Mutational analysis of a minibinder against an archaeal AsnC/Lrp ligand binding domain

The surface covered by the binder was a largely hydrophobic stretch of β-strands and adjoining loops on an archaeal protein containing the ligand binding domain of AsnC/Lrp transcription regulators. The 82-residue minibinder lay against it with its second and third helices. All structures and outcomes here were predicted by computer, and none was measured experimentally.

Target sequence: MPLAFLLLNVKPGKEEDVLKALAEIKEVKEAHRVYGVYDTLVKVQADTMENLKSILNNRVKRIENITSVVSLIVTSG

Starting binder sequence: SEEELEEMLRQLKEYARRLESGELSPEEKQEVMAEGMEILFEYAIAIKKAAAEGELSEAEIREFLRELQEIQIILVRVLEQQ

Predicted complex (target, then binder):
């Protein structure tokens, strides 16, 4: 199944709001608050590459209070 | 456990070294990056879990977090070059 890894930063004080929004998305398989330069790690898996890209661009990246996103879309499997 | 964290860190450093080496094709970089991201997630989660369970001293937590930050910086740098 197509897979993406995301590193996010979230507006201070809004971390739980963002986690709740991510949890509403079926294709988000994991979302964790972590320490580091990026404070949130997310795995997204979808049935097709097209669905994966749609979830990233139209659901995840539209969540309020995300201040930065770095994504890796796994193209080989 | 501290041993598991050290092993994950060793793996992450090896993946980071390979990614920065210039030896990998674009397809090889994708595969190594995906493997590295899996371990990065495991490492970051394990630090948080161990800290919450009182398994690590504050000094140990700081050192593991310092290494995590360095690895995150390297991986992002490699992603931005693509």
């Amino acid at each position: 199944m197509p897979l993406a890894f995301l590193l996010l930063n979230v507006k201070p004080g809004k971390e739980e709001d963002v986690l709740k929004a991510l949890a509403e998305i079926k294709e988000v398989k994991e979302a964790h608050r972590v320490y580091g330069v990026y404070d949130t790690l997310v795995k997204v898996q979808a049935d097709t590459m097209e669905n994966l890209k749609s979830i990233l661009n139209n659901r995840v990246k539209r969540i309020e209070n995300i201040t930065s996103v770095v994504s890796l879309i796994v193209t080989s499997g | 456990s501290e041993e598991e964290l050290e092993e994950m860190l060793r793996q992450l450093k090896e993946y980071a070294r390979r990614l920065e080496s210039g030896e990998l094709s674009p397809e090889e970089k994708q595969e190594v990056m995906a493997e590295g991201m899996e371990i990065l997630f495991e490492y970051a989660i394990a630090i948080k879990k161990a800290a919450a369970e009182g398994e690590l001293s504050e000094a140990e937590i700081r050192e593991f977090l310092r290494e995590l930050q360095e690895i995150q910086i390297i991986l992002v740098r490699v992603l931005e070059q693509q």

Each step mutated the reference, meaning the best design so far, and was compared with it.

Step 1 introduced Phe41→Ile in the binder's second helix, where the phenyl ring lay against the target's strand residues Phe5, Leu41, Val42 and Lys43. The variant was a poorer predicted binder. Isoleucine kept Phe5 and Leu41 but lost Val42 and Lys43, probably for lack of reach. Small gains elsewhere did not compensate, and binder Glu38 came close to the like-charged target Glu30.

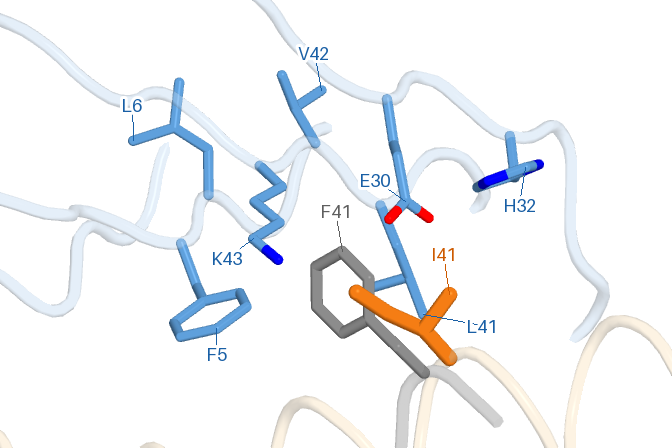
Phe41→Ile near target Phe5, Leu41, Val42 and Lys43, with the old side chain in gray, the new one in orange and target residues in blue. Here and below, any dashes link polar atoms that lie close in one sampled model; some don't hold up in repeat predictions, and the text doesn't count them.

Step 2 combined Phe41→Tyr/Ile45→Asp/Ile47→Val. Besides the ring at 41, this replaced Ile45, which rested on target His32, and Ile47, which had no consistent target partner. The modelled interface deteriorated severely, and the binder could not be placed reliably. Burying a hydroxyl or a carboxylate may have been costly, but the effects could not be separated.

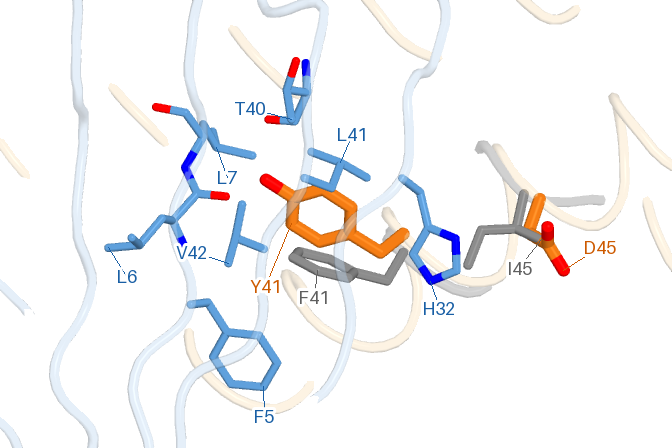
Phe41→Tyr/Ile45→Asp overlaid on the reference pose, near target Phe5, His32, Leu41 and Val42.

In step 3, Leu65→Met changed a third-helix residue that touched Tyr35 in a target loop. Predicted binding was essentially unchanged, and the reference was retained. Methionine met the same tyrosine, suggesting that these similarly sized aliphatic side chains did the same job.

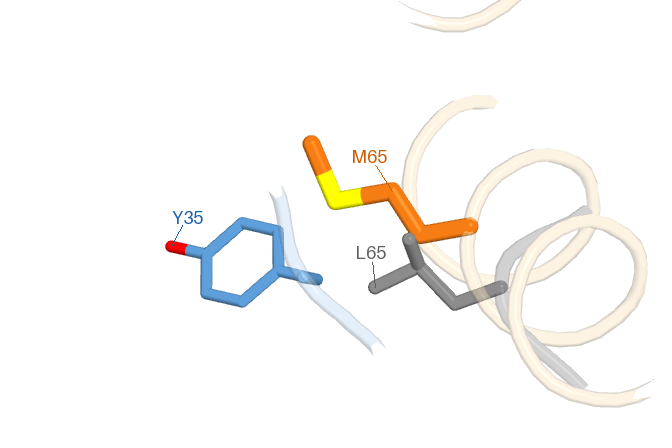
Leu65→Met beside target Tyr35.

Step 4 tested Glu38→Asp/Phe41→His/Gln72→Trp. Glu38 had touched target Phe5 and formed a salt bridge with Lys43, next to the Phe41 site, while Gln72 contacted Gly36 and hydrogen-bonded to the backbone of Val37 and Tyr38. The combination was predicted to impair binding greatly. No dependable binding geometry emerged. A shorter acid, a more polar ring and a bulky replacement for the amide were all plausible causes.

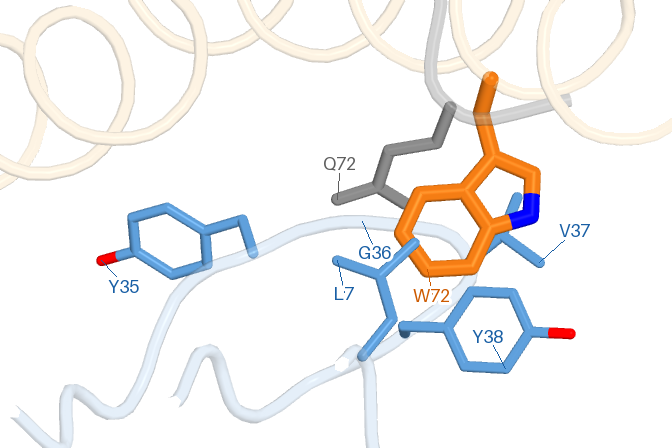
Gln72→Trp superimposed on the reference pose, near target Gly36, Val37 and Tyr38.

Step 5 made Glu38→Leu, at the binder residue that touched target Phe5 and paired with Lys43. The modelled interface deteriorated. Leucine preserved the Phe5 contact but could not form the salt bridge, the likeliest reason for the decline. Binder Lys48 also lost contact with target Tyr35, while Phe41 gained one with His32.

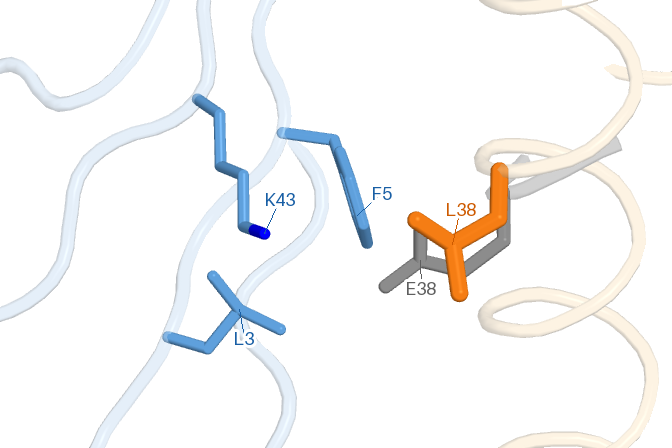
Glu38→Leu with target Leu3, Phe5 and Lys43.

Step 6 comprised Met37→Val/Glu38→Pro/Gln69→His. Met37 had covered target Phe5 and Leu7, Glu38 had met Phe5 and Lys43, and Gln69 had lain along Gly36 and Val37. The result was a much poorer predicted binder. Valine traded Leu7 for Leu72, the salt bridge disappeared, and histidine kept only Val37. Binder Met33, Gln72 and Ile73 also lost contacts. Proline may have distorted the helix, although its contribution was not isolated.

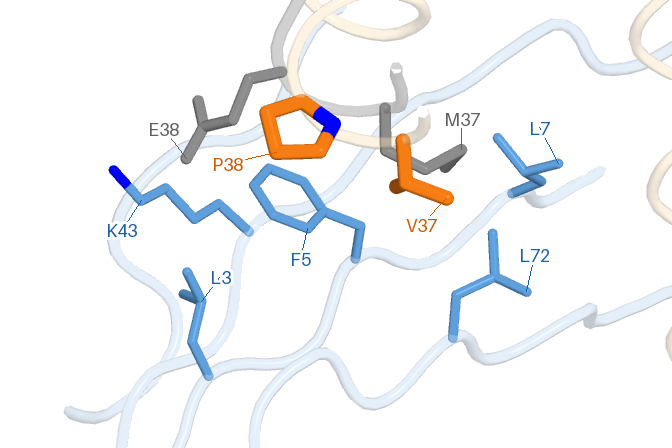
Met37→Val/Glu38→Pro near target Phe5, Leu7, Lys43 and Leu72.

In step 7, Ala34→Leu/Phe41→Trp/Lys48→Gln altered three positions along the second helix. Ala34 had faced target Val74, Phe41 had covered the patch around Phe5, and Lys48 had touched Tyr35 and hydrogen-bonded to the Arg33 backbone. Predicted binding was greatly impaired, and the binder's placement became uncertain. Two enlarged side chains may have kept the helix from settling against the strands.

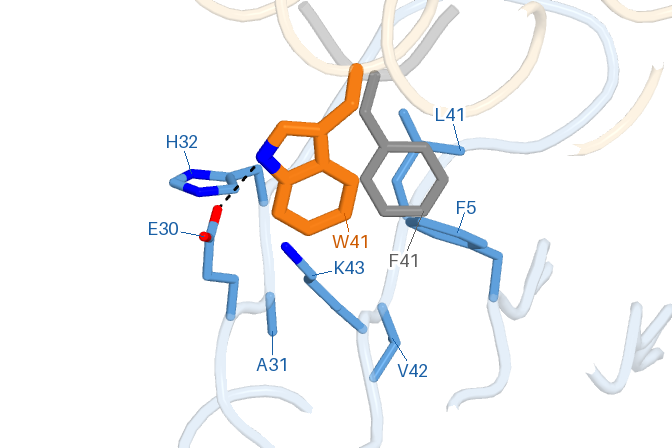
Phe41→Trp among target Phe5, Glu30, His32, Leu41 and Lys43.

Step 8 replaced the binder's partner for target Phe5 and Lys43 through Glu38→Ile. This was predicted to impair binding. Like leucine, isoleucine retained Phe5 without the salt bridge, and binder Lys48, Gln69 and Val76 lost contacts as well. The two results together suggested that the charge at 38 was worth more than added hydrophobicity.

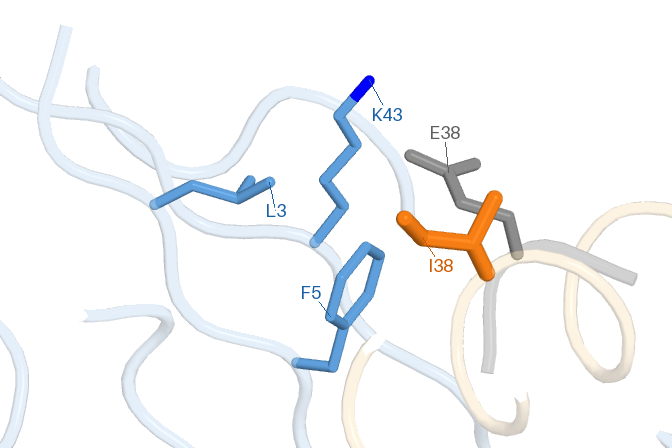
Glu38→Ile with target Leu3, Phe5 and Lys43.

Step 9 introduced Gln30→His in the second helix, where glutamine only grazed the target segment from Leu72 to Thr75. The modelled interface improved, and the variant became the reference. Histidine lay against Val74 and hydrogen-bonded to the Thr75 backbone. Its rigid ring, offering both a flat face and polar nitrogens, probably suited this edge better than a flexible amide.

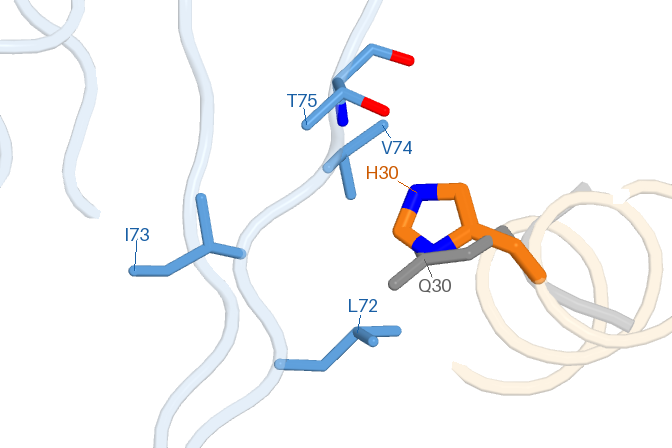
Gln30→His beside target Leu72, Ile73, Val74 and Thr75.

Step 10 applied Phe41→Leu/Lys48→Trp/Gln72→Val, replacing the ring over target Phe5 and the residues that bonded to the backbone at Arg33, Val37 and Tyr38. The variant was a far poorer predicted binder, with no reliable docking arrangement. Giving up the ring and these backbone bonds at once may have left too little to orient the helices.

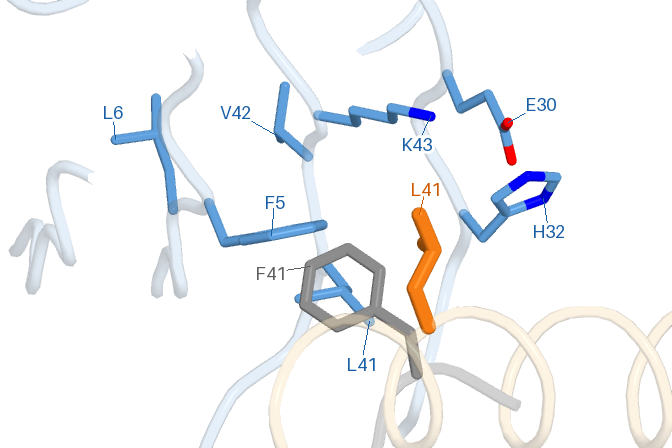
Phe41→Leu near target Phe5, Leu41, Val42 and Lys43.

Step 11 made Phe41→Ile in the His30 background, where the ring still spanned target Phe5, Leu41, Val42 and Lys43. The modelled interface deteriorated sharply. Isoleucine again missed Val42 and Lys43, and binder Val76 lost target Val70. Binder Leu40 picked up target Leu41, as it had in step 1, but apparently could not make up for the ring.

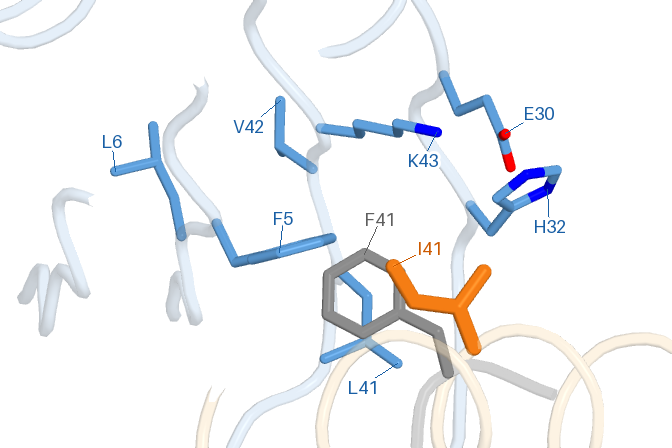
Phe41→Ile with target Phe5, His32, Leu41, Val42 and Lys43.

In step 12, Met33→Pro changed a second-helix residue that leaned on target Leu72. The mutation was predicted to impair binding substantially. Proline made only marginal contact with Leu72. Because it lacks the backbone amide hydrogen that a helix needs, disruption of the helix was a likelier cause than that weakened contact.

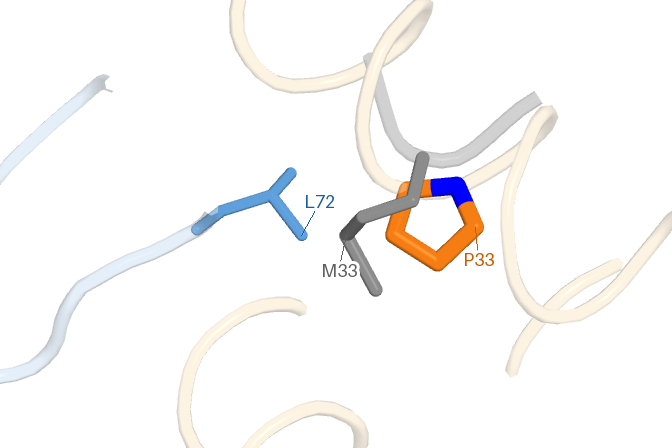
Met33→Pro beside target Leu72.

Step 13 tested Phe41→Val at the ring covering target Phe5 and Leu41 through Lys43. This gave a much poorer predicted binder. Valine reached only Phe5 and Leu41, and in the third helix Gln69 and Val76 lost target Val37 and Val70, respectively. As with isoleucine, a short, β-branched side chain seemed unable to fill the site.

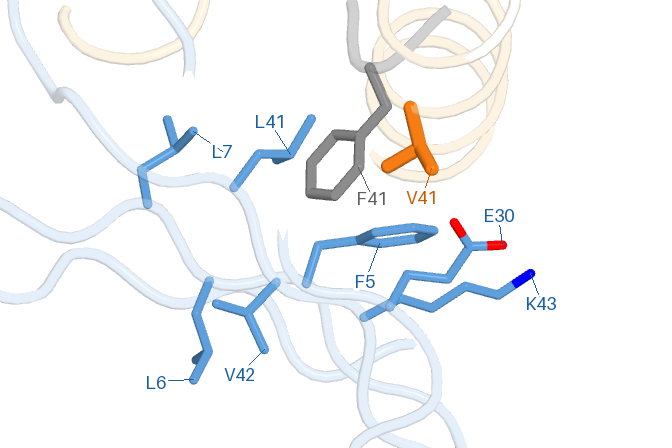
Phe41→Val near target Phe5, Leu41, Val42 and Lys43.

Step 14 introduced Leu65→Tyr, where leucine had touched only target Tyr35. The mutation was predicted to improve binding greatly and was carried forward. Tyrosine covered both Val34 and Tyr35. Binder Ala44 gave up Val34, and Gln72 shifted its nonpolar contact from Gly36 to Tyr38. Since methionine had been neutral here, the broad aromatic ring probably accounted for the better fit to the loop.

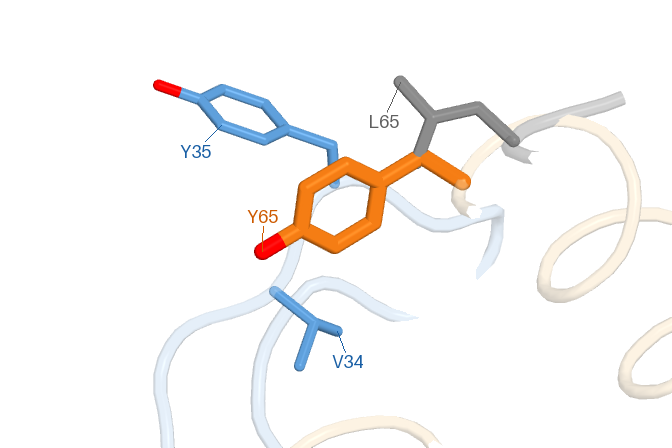
Leu65→Tyr with target Val34 and Tyr35.

Step 15 combined His30→Gln/Phe41→Trp/Gln72→Ile. In the reference, His30 touched target Val74 and hydrogen-bonded to Thr75, Phe41 occupied its usual site, and Gln72 lay against Tyr38 while bonding to the loop backbone. The modelled interface deteriorated markedly. Tryptophan kept the phenylalanine's partners, added His32 and hydrogen-bonded to target Glu30. However, glutamine at 30 merely brushed Ile73, isoleucine met Leu7 and Tyr38 without the backbone bonds, and the Glu38 salt bridge broke. These polar losses plausibly outweighed the gains, though no single mutation could be blamed.

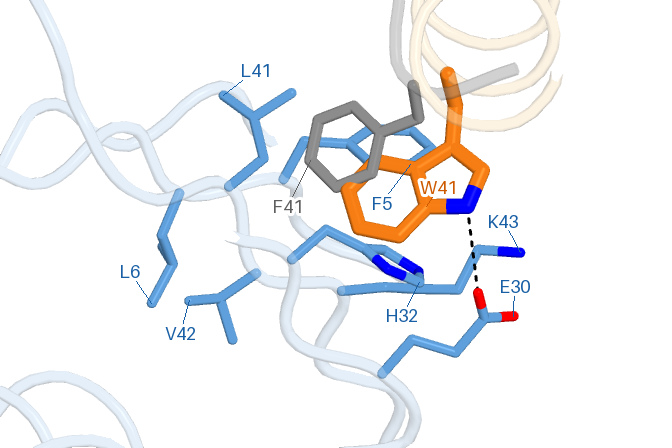
Phe41→Trp with target Phe5, Glu30, His32, Leu41, Val42 and Lys43.

In step 16, Ala34→Leu enlarged the small binder residue facing target Val74. Predicted binding was strongly impaired. Leucine kept Val74 and reached Phe5, but the salt bridge between binder Glu38 and target Lys43 was lost. The extra bulk probably shifted a closely seated helix, at a cost greater than the new contact was worth.

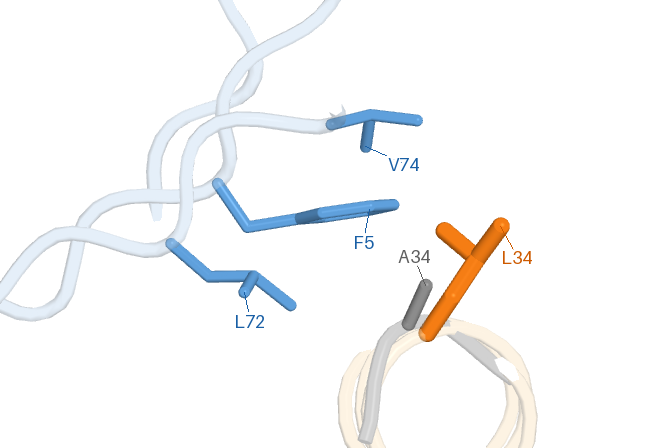
Ala34→Leu near target Phe5, Leu72 and Val74.

Step 17 made Met33→Leu/Ile45→Val/Gln69→Ser, at residues that had touched target Leu72, His32 and the Gly36–Val37 loop, respectively. The variant was a better predicted binder and became the reference. Leucine only skimmed Leu72, valine kept His32, and serine hydrogen-bonded to the Val37 backbone. Binder Leu79 gained target Ser71, while Met37 lost a contact with Leu72. The serine bond may have helped, but the credit could not be divided. A weak contact at 33 was evidently tolerable, consistent with proline having acted through the backbone.

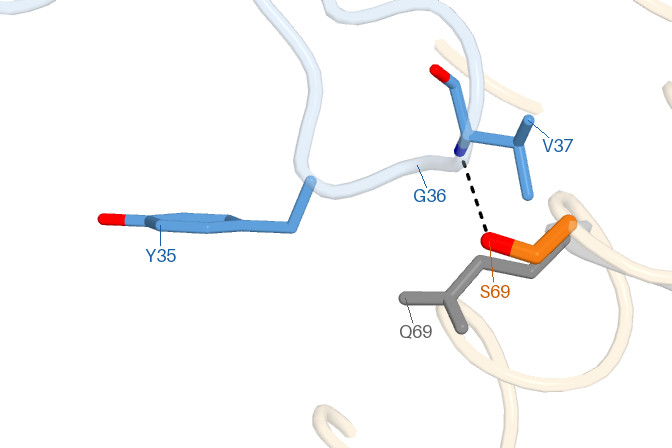
Gln69→Ser beside target Tyr35, Gly36 and Val37.

The best design overall was that of step 17, carrying Gln30→His/Met33→Leu/Ile45→Val/Leu65→Tyr/Gln69→Ser. It was a far better predicted binder than the starting design, and its interface was modelled with confidence.

Final binder sequence: SEEELEEMLRQLKEYARRLESGELSPEEKHEVLAEGMEILFEYAVAIKKAAAEGELSEAEIREFYRELSEIQIILVRVLEQQ

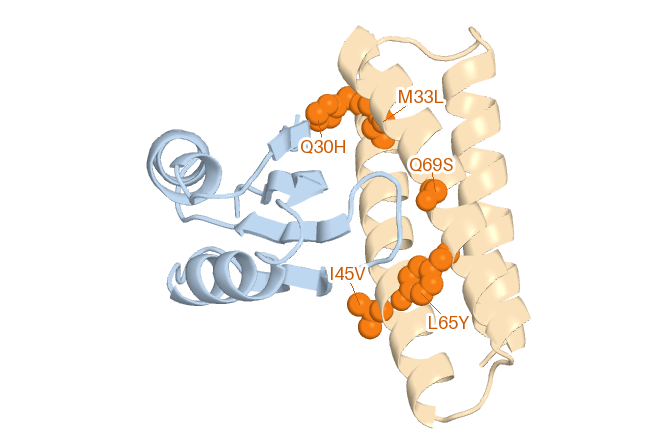
The final complex, with the target in pale blue, the binder in pale orange and side chains that differ from the start as orange spheres.

On the target's strands, the predictions favored phenylalanine at binder position 41, spanning Phe5, Leu41, Val42 and Lys43, and glutamate at 38 to pair with Lys43. They also favored a small residue at 34 facing Val74, and histidine at 30 to engage Val74 and Thr75. Hydrophobic binder residues completed this surface, with Met37 on Phe5 and Leu7, Val45 on His32, and Val76 and Leu79 around Val70, although their individual worth was not established.

Along the target loop from Val34 to Tyr38, the clearest predicted preference was for tyrosine at binder position 65, with Leu68 and Ile73 adding nonpolar contact. The best model also satisfied exposed target backbone with polar side chains: Lys48 at Arg33, Ser69 at Val37, and Gln72 at Val37 and Tyr38. These positions were varied only in combinations, so the evidence for them was weaker. The predictions argued against β-branched aliphatic residues at 41, hydrophobic replacements for Glu38, added bulk at 34 and proline within the second helix. Other rings at 41 appeared only in poorly performing combinations and remained untested on their own.